The target is a bacterial bleomycin resistance protein. The binding site spans its N-terminal loop, several strands with their adjoining loops, and a helical stretch.

Target sequence: MRPFLPAKDFDHSKRFYEALGFEKTLDGEVAIFNAGSGGFILQRYFHEEWAANCMMQLMVDDLAAWWEHIESLELSERFGVPPPRAPAMQPWGLLIAYVVDPAGVLWHVAQRRDGAKHDR

Starting minibinder, 92 residues long: HLSPAEQKARNAALIASFKEMLEKNLKNFKYIFEELSGDKDILRRGDELSAKILADFEAFVKKNRNDPDLLAKLHAFQNGYMADFSKILDEI

Predicted structure:
Amino acid sequence: MRPFLPAKDFDHSKRFYEALGFEKTLDGEVAIFNAGSGGFILQRYFHEEWAANCMMQLMVDDLAAWWEHIESLELSERFGVPPPRAPAMQPWGLLIAYVVDPAGVLWHVAQRRDGAKHDR
Amino acid sequence: HLSPAEQKARNAALIASFKEMLEKNLKNFKYIFEELSGDKDILRRGDELSAKILADFEAFVKKNRNDPDLLAKLHAFQNGYMADFSKILDEI
């Protein structure tokens, strides 16, 4: 299922996701973005009540490479978003970096490190 | 804890903002189906689903407008129609 994500400034949010490297497969009244296992529909609409607690997870094969990419983008300076947070191992077995988009959407960029081996 | 009057006012505001979001989402799905497919069967099914969802929402409001759990029920309503549209979108 592809969720709708809000945008306060649609063009600004499009540039944010393009910089992160999401593939845009539709660009018009809405935009459709994909990256590996994740996809979403960016809409022109924002409402605080219905955007609250919006959290997305992107599973990646190489979080270290993703983090180097994210750092190189200087997202806070370029887009006015909170600074991304570096990968840290969580108790449930995911390495997670945190990225916040221009509308306040929280992204977990996550890599499963030993989940299959841990579940023996 | 909200008083009955406060809860009634909050529920009315939630319904109004949810309806605005619903109408925008339905318009956006129609746009998406037109742009990605253009298939007459896909467009017809999208339009029929949108009409059903609007009718279901009117019935939902009539039943639930005074429910203290309205917020959770609105989230469930949204998850339902998003899943229904996703099935059509997956065929494209």

All structures and changes in binding here come from computation, with none measured. Each variant is compared with the parent sequence, meaning the best design so far. Mutations are always in the binder, which meets the target through helices 1 and 3.

Binder F18, in helix 1, rests against target W50. What does F18M do?

Result: Predicted binding is essentially unchanged, and the parent sequence stays. M18 still meets target W50, although binder L14 no longer does. A flexible hydrophobic side chain seems able to replace the ring.

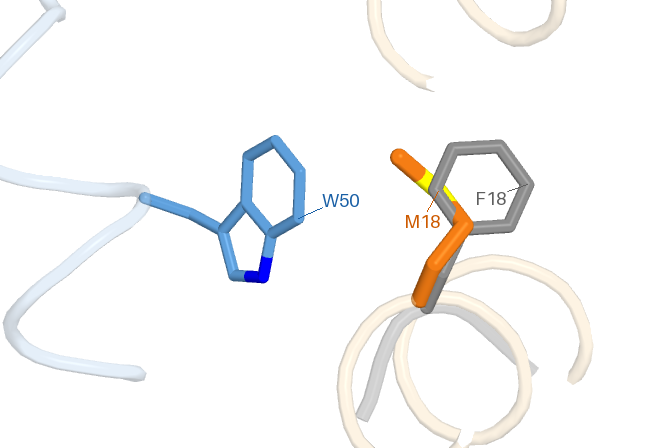
F18M beside target W50, with the old side chain gray, the new one orange and target residues blue. Only one of the repeated predictions is pictured each time, with dashes for its possible hydrogen bonds; the text goes by what most predictions agree on, which may be fewer bonds.

Binder I32, in helix 1, lies against target V30 and I41. How does I32Q fare?

Result: Predicted binding is greatly reduced, and the binder cannot be placed reliably. A polar amide probably suits these two nonpolar side chains poorly.

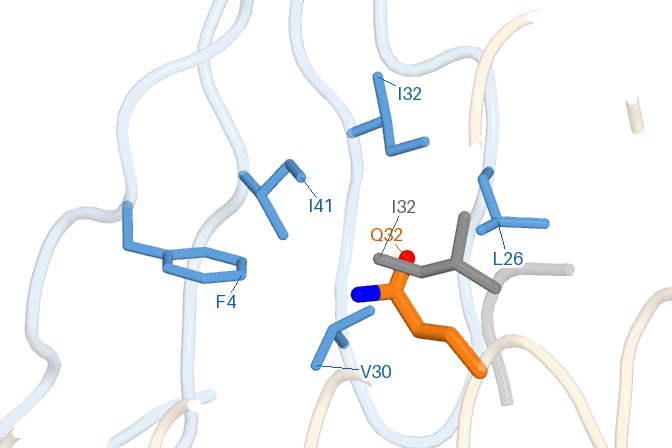
I32Q with target F4, L26, V30, I32 and I41.

Binder Y31, in helix 1, covers target loop residues G28, E29 and V30 and hydrogen-bonds to the E29 backbone. What follows from Y31E?

Result: The predicted loss is large, with no dependable model of the complex. Glutamate gives up the aromatic surface and may also be repelled by target E29.

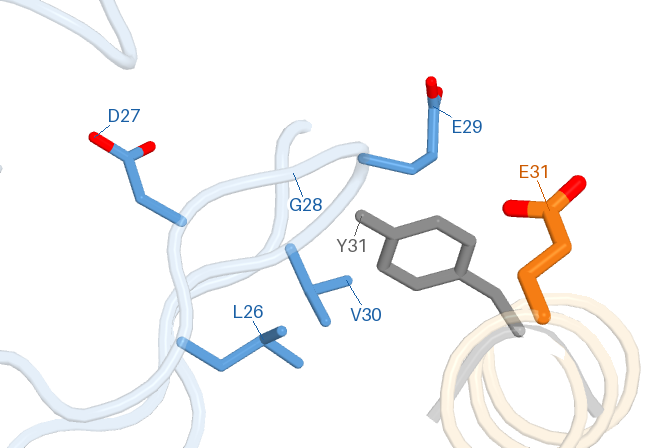
Y31E beside target residues L26 through V30.

What if Y31H puts a smaller ring in place of the tyrosine on that same target loop?

Result: Predicted binding is reduced, and the pose is uncertain. Histidine costs less than glutamate, perhaps because it keeps a flat ring and adds no negative charge.

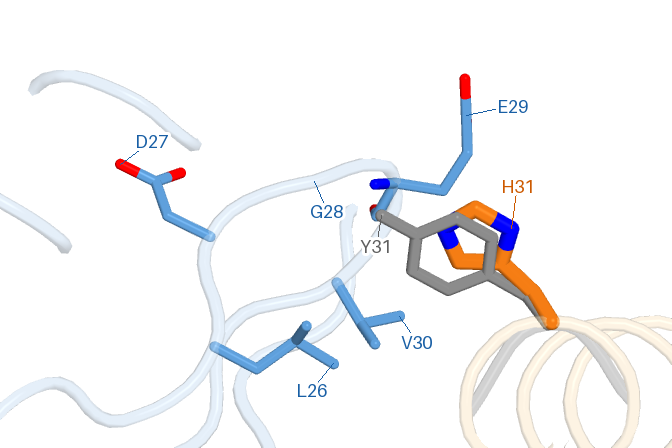
Y31H with target L26, D27, G28, E29 and V30.

In helix 1, L14 touches target E49 and W50, Y31 the target's G28–V30 loop, and I32 target V30 and I41. How does L14V/Y31F/I32F compare?

Result: It is far inferior by the score and yields no trustworthy pose. A shortened side chain at 14, a missing hydroxyl at 31 or crowding at 32 could each contribute.

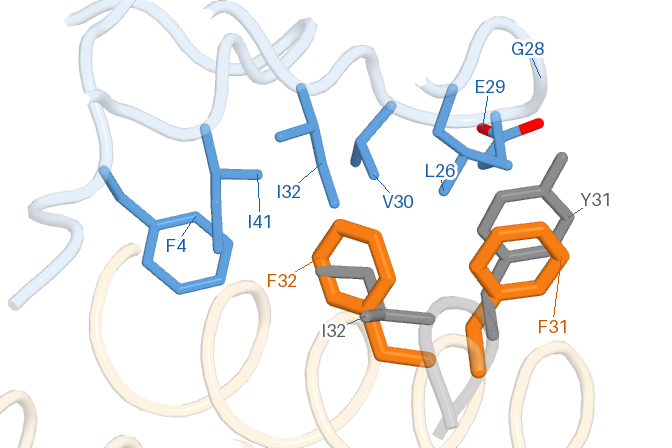
Y31F and I32F with target residues including E29, V30 and I41.

Also in helix 1, R10 forms a salt bridge with target E49, K24 lies along target Y45, and E35 meets target L26. What is the effect of R10N/K24L/E35W?

Result: There is a predicted loss, and the new contacts cannot be assigned. Asparagine cannot keep the salt bridge, but no variant separates that effect from the other two mutations.

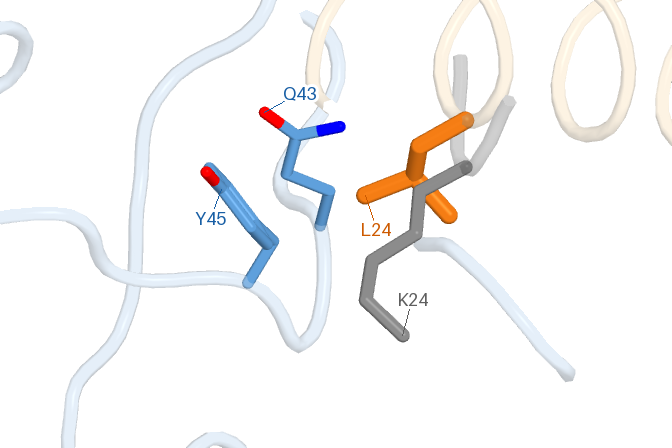
K24L near target Q43 and Y45.

Binder F18 contacts target W50, binder E20 target Y45, and binder Y31 the target's G28–V30 loop. What happens with F18V/E20V/Y31K?

Result: Predicted binding is sharply reduced, leaving the binder's placement unresolved. Losing Y31 is a plausible cause given the single mutations there, though either valine may add to the cost.

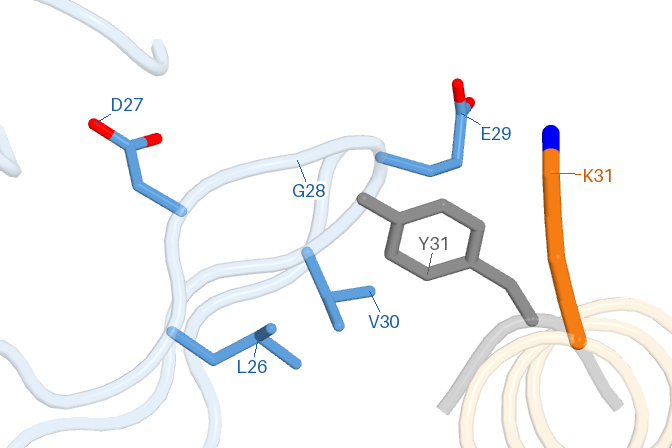
Y31K alongside target residues L26 through V30.

Binder A83, in helix 3, only grazes target M1. What does A83Y do?

Result: Predicted binding is about the same, so A83 stays. The tyrosine finds no lasting contact with the target, which suggests that its extra surface goes unused.

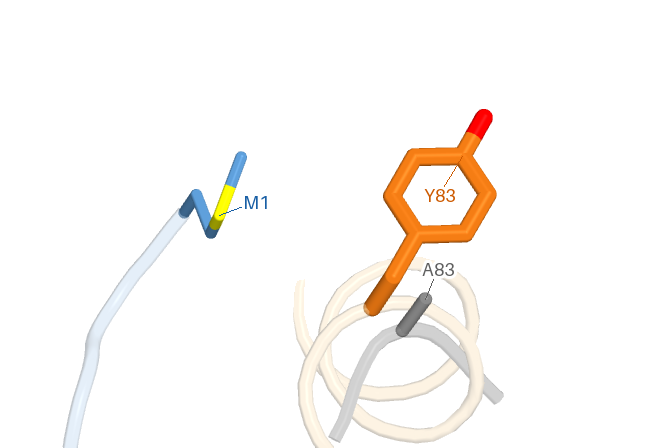
A83Y with target M1.

Binder S17, in helix 1, touches target H47 and hydrogen-bonds to target W50. How does S17L perform?

Result: It is inferior by the score. L17 still touches H47, but the hydrogen bond is gone. Binder L14 also loses target E49 and W50, and binder F18 loses W50, so the bulkier leucine may disturb the neighbouring packing.

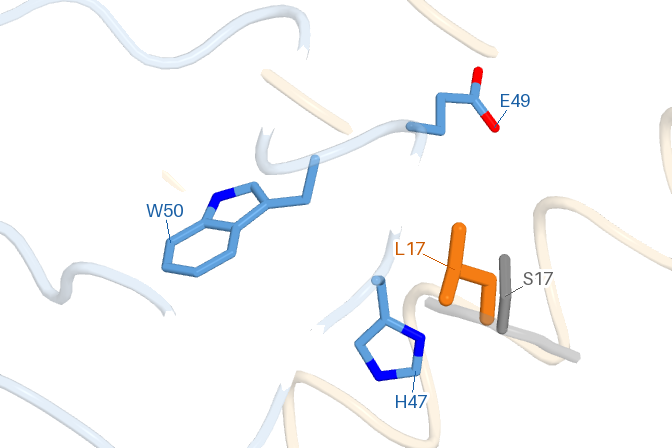
S17L with target H47, E49 and W50.

Binder L14 sits against target E49 and W50, binder Y31 against the target's G28–V30 loop, and S86 in helix 3 against target M1. What comes of L14R/Y31Q/S86M?

Result: A large predicted loss follows, without a credible bound structure. This fits a need for tyrosine at 31, although the three effects cannot be separated.

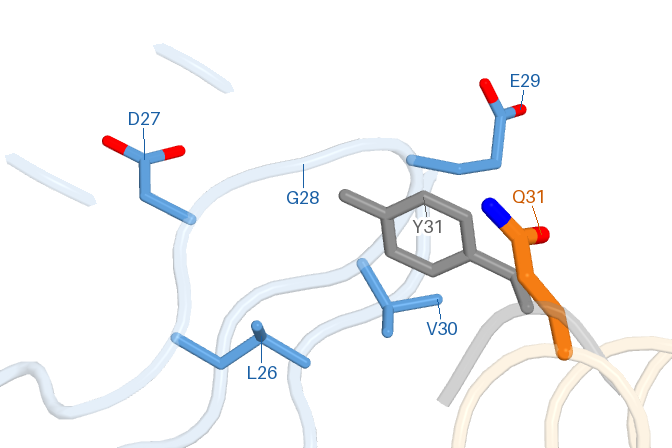
Y31Q beside target residues L26 through V30.

What does I32E do at the binder position that contacts target V30 and I41?

Result: Predicted binding is greatly reduced, and no pose is well supported. As with glutamine, burying a polar group against nonpolar side chains is probably costly, and this one also carries a charge.

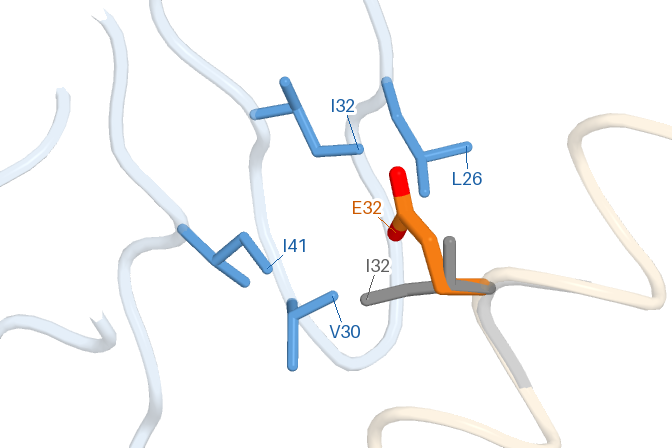
I32E overlaid on the parent's pose, with target L26, V30, I32 and I41.

Binder K24 runs alongside target Y45. How does K24Q compare?

Result: Predicted binding is effectively unchanged, and K24 is retained. Glutamine keeps the contact with Y45, suggesting that the positive charge matters little here.

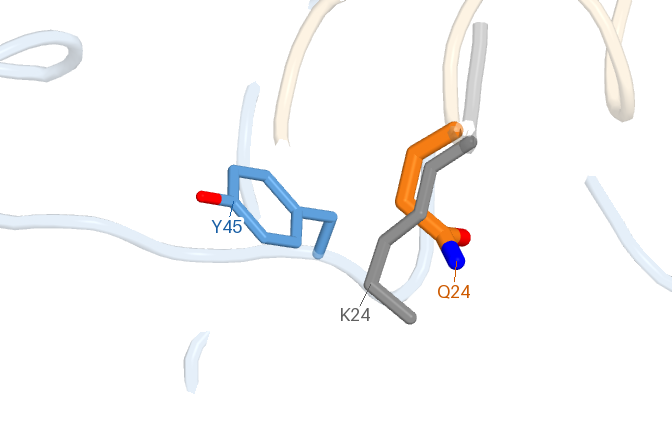
K24Q next to target Y45.

Binder H75, in helix 3, touches target W50. What is the effect of H75L?

Result: Predicted binding is greatly improved, and this variant becomes the parent sequence. L75 contacts both W50 and N53 of the target. Leucine probably fits the broad tryptophan ring better, without the cost of burying histidine's polar nitrogens.

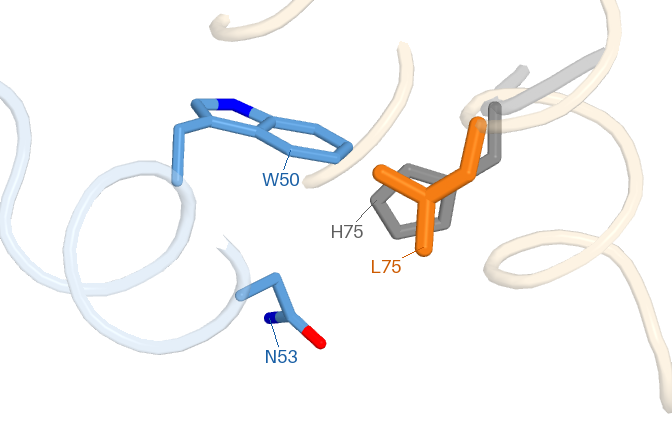
H75L with target W50 and N53.

One helical turn away, binder L71 also leans on target W50. What does L71K do?

Result: There is a predicted gain, and L71K joins H75L in the parent sequence. K71 lies against target W50 and E49, forms a salt bridge with E49 and hydrogen-bonds to its backbone, while binder L75 loses target N53. Lysine's carbon chain appears to preserve the packing while its charged tip adds polar contacts.

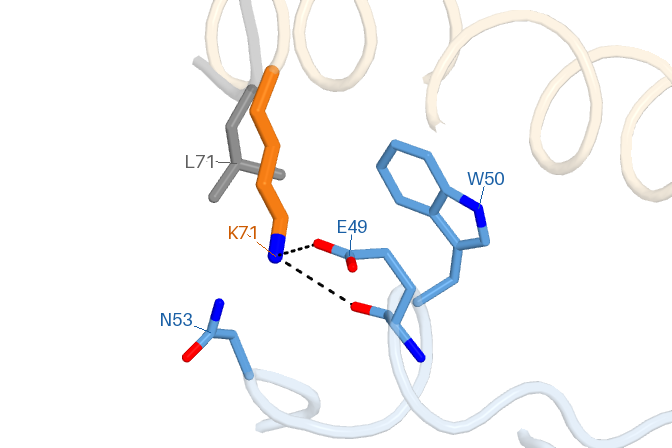
L71K with target E49, W50 and N53.

In helix 1, N28 touches target F4 and V30, Y31 the target's G28–V30 loop, and I32 target V30 and I41. How does N28I/Y31H/I32V fare?

Result: It is far inferior by the score, and its binding geometry is unclear. Y31H alone cost less in an earlier parent sequence, so the other mutations may deepen the loss.

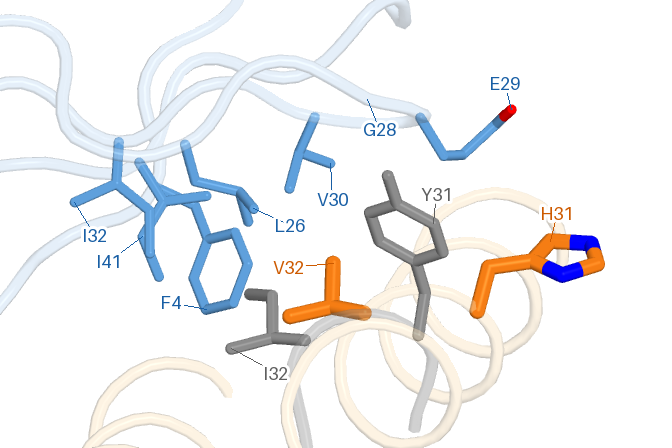
Y31H and I32V with target residues including E29, V30 and I41.

In helix 1, F29 meets target F4 and Y31 the target's G28–V30 loop, while L74 in helix 3 meets target W50. What follows from F29M/Y31H/L74K?

Result: Predicted binding is much reduced, with no reliable contacts to inspect. Y31H is a likely contributor, and poorer packing around target F4 or W50 may compound it.

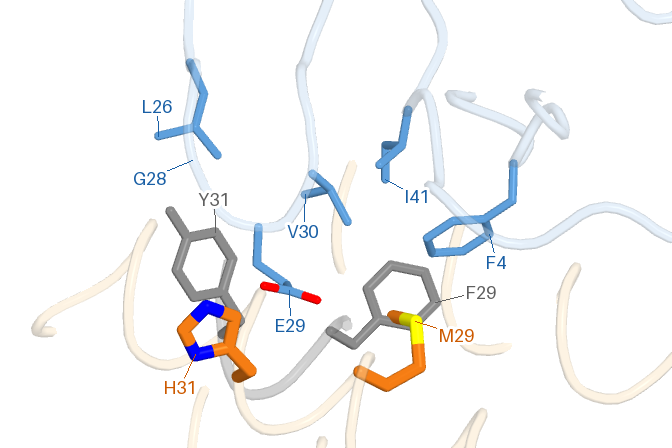
F29M and Y31H with target residues including F4, E29 and V30.

Binder N25 and F29, in helix 1, both touch target F4, and N25 hydrogen-bonds to target Q43. In the current parent sequence, M82 in helix 3 contacts target M1, P3 and F4. What does N25H/F29Y/M82Y do?

Result: It is superior by the score, and all three mutations enter the parent sequence. The new residues keep those contacts, and Y82 adds a hydrogen bond to the target F4 backbone. Elsewhere, binder E20 and K71 gain hydrogen bonds to target Y45 and N53 respectively, binder I32 reaches target I32, and binder S86 loses target M1. The added hydrogen bonds may explain the gain, but no single mutation can be credited.

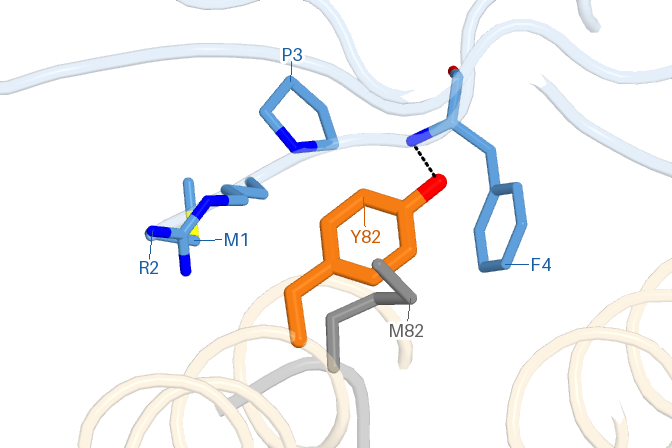
M82Y with target M1, R2, P3 and F4.

Binder N28 rests against target F4 and V30. How does N28S compare?

Result: Predicted binding is nearly unchanged, so N28 stays. Serine keeps the contact with F4 and gives up V30, which seems dispensable from this position.

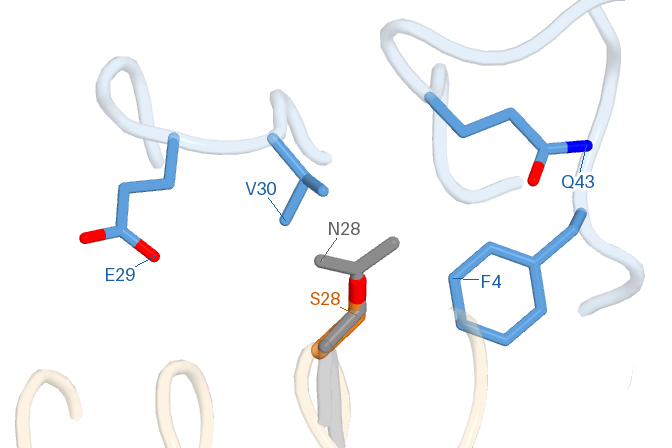
N28S with target F4, E29, V30 and Q43.

The best design overall carries N25H/F29Y/L71K/H75L/M82Y. Its predicted binding is greatly improved over the start, and its interface is modelled with confidence.

Final sequence: HLSPAEQKARNAALIASFKEMLEKHLKNYKYIFEELSGDKDILRRGDELSAKILADFEAFVKKNRNDPDLKAKLLAFQNGYYADFSKILDEI

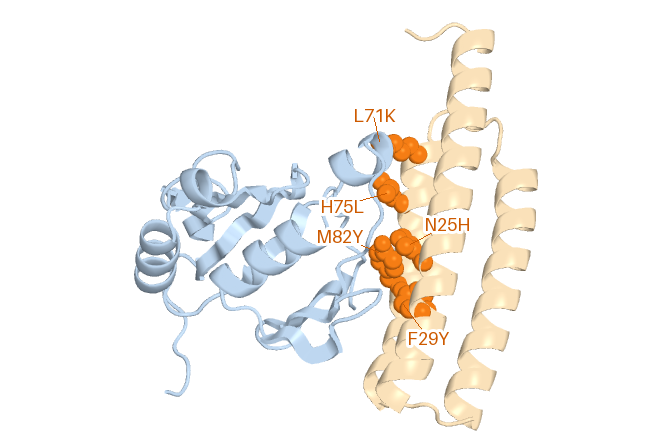
The whole final complex, with the target pale blue, the binder pale orange and side chains that differ from the start as orange spheres.

The predictions favor a binder that covers three patches of this target. Around target W50, they favor hydrophobic side chains, notably leucine at binder position 75, with phenylalanine or methionine at 18. A small, hydrogen-bonding serine suits 17, and lysine at 71 both lies against the tryptophan and pairs with target E49. Around target V30, they favor tyrosine at binder position 31 to cover the loop and bond to its backbone, and isoleucine at 32 against the nonpolar strand residues. Around target F4, they favor binder H25, Y29 and Y82 as a set, combining ring packing with hydrogen bonds.

The changes to avoid are replacing Y31, putting a polar or acidic residue at binder position 32, and exchanging S17 for a bulky nonpolar residue. K24Q, N28S and A83Y are tolerated but offer no clear predicted gain.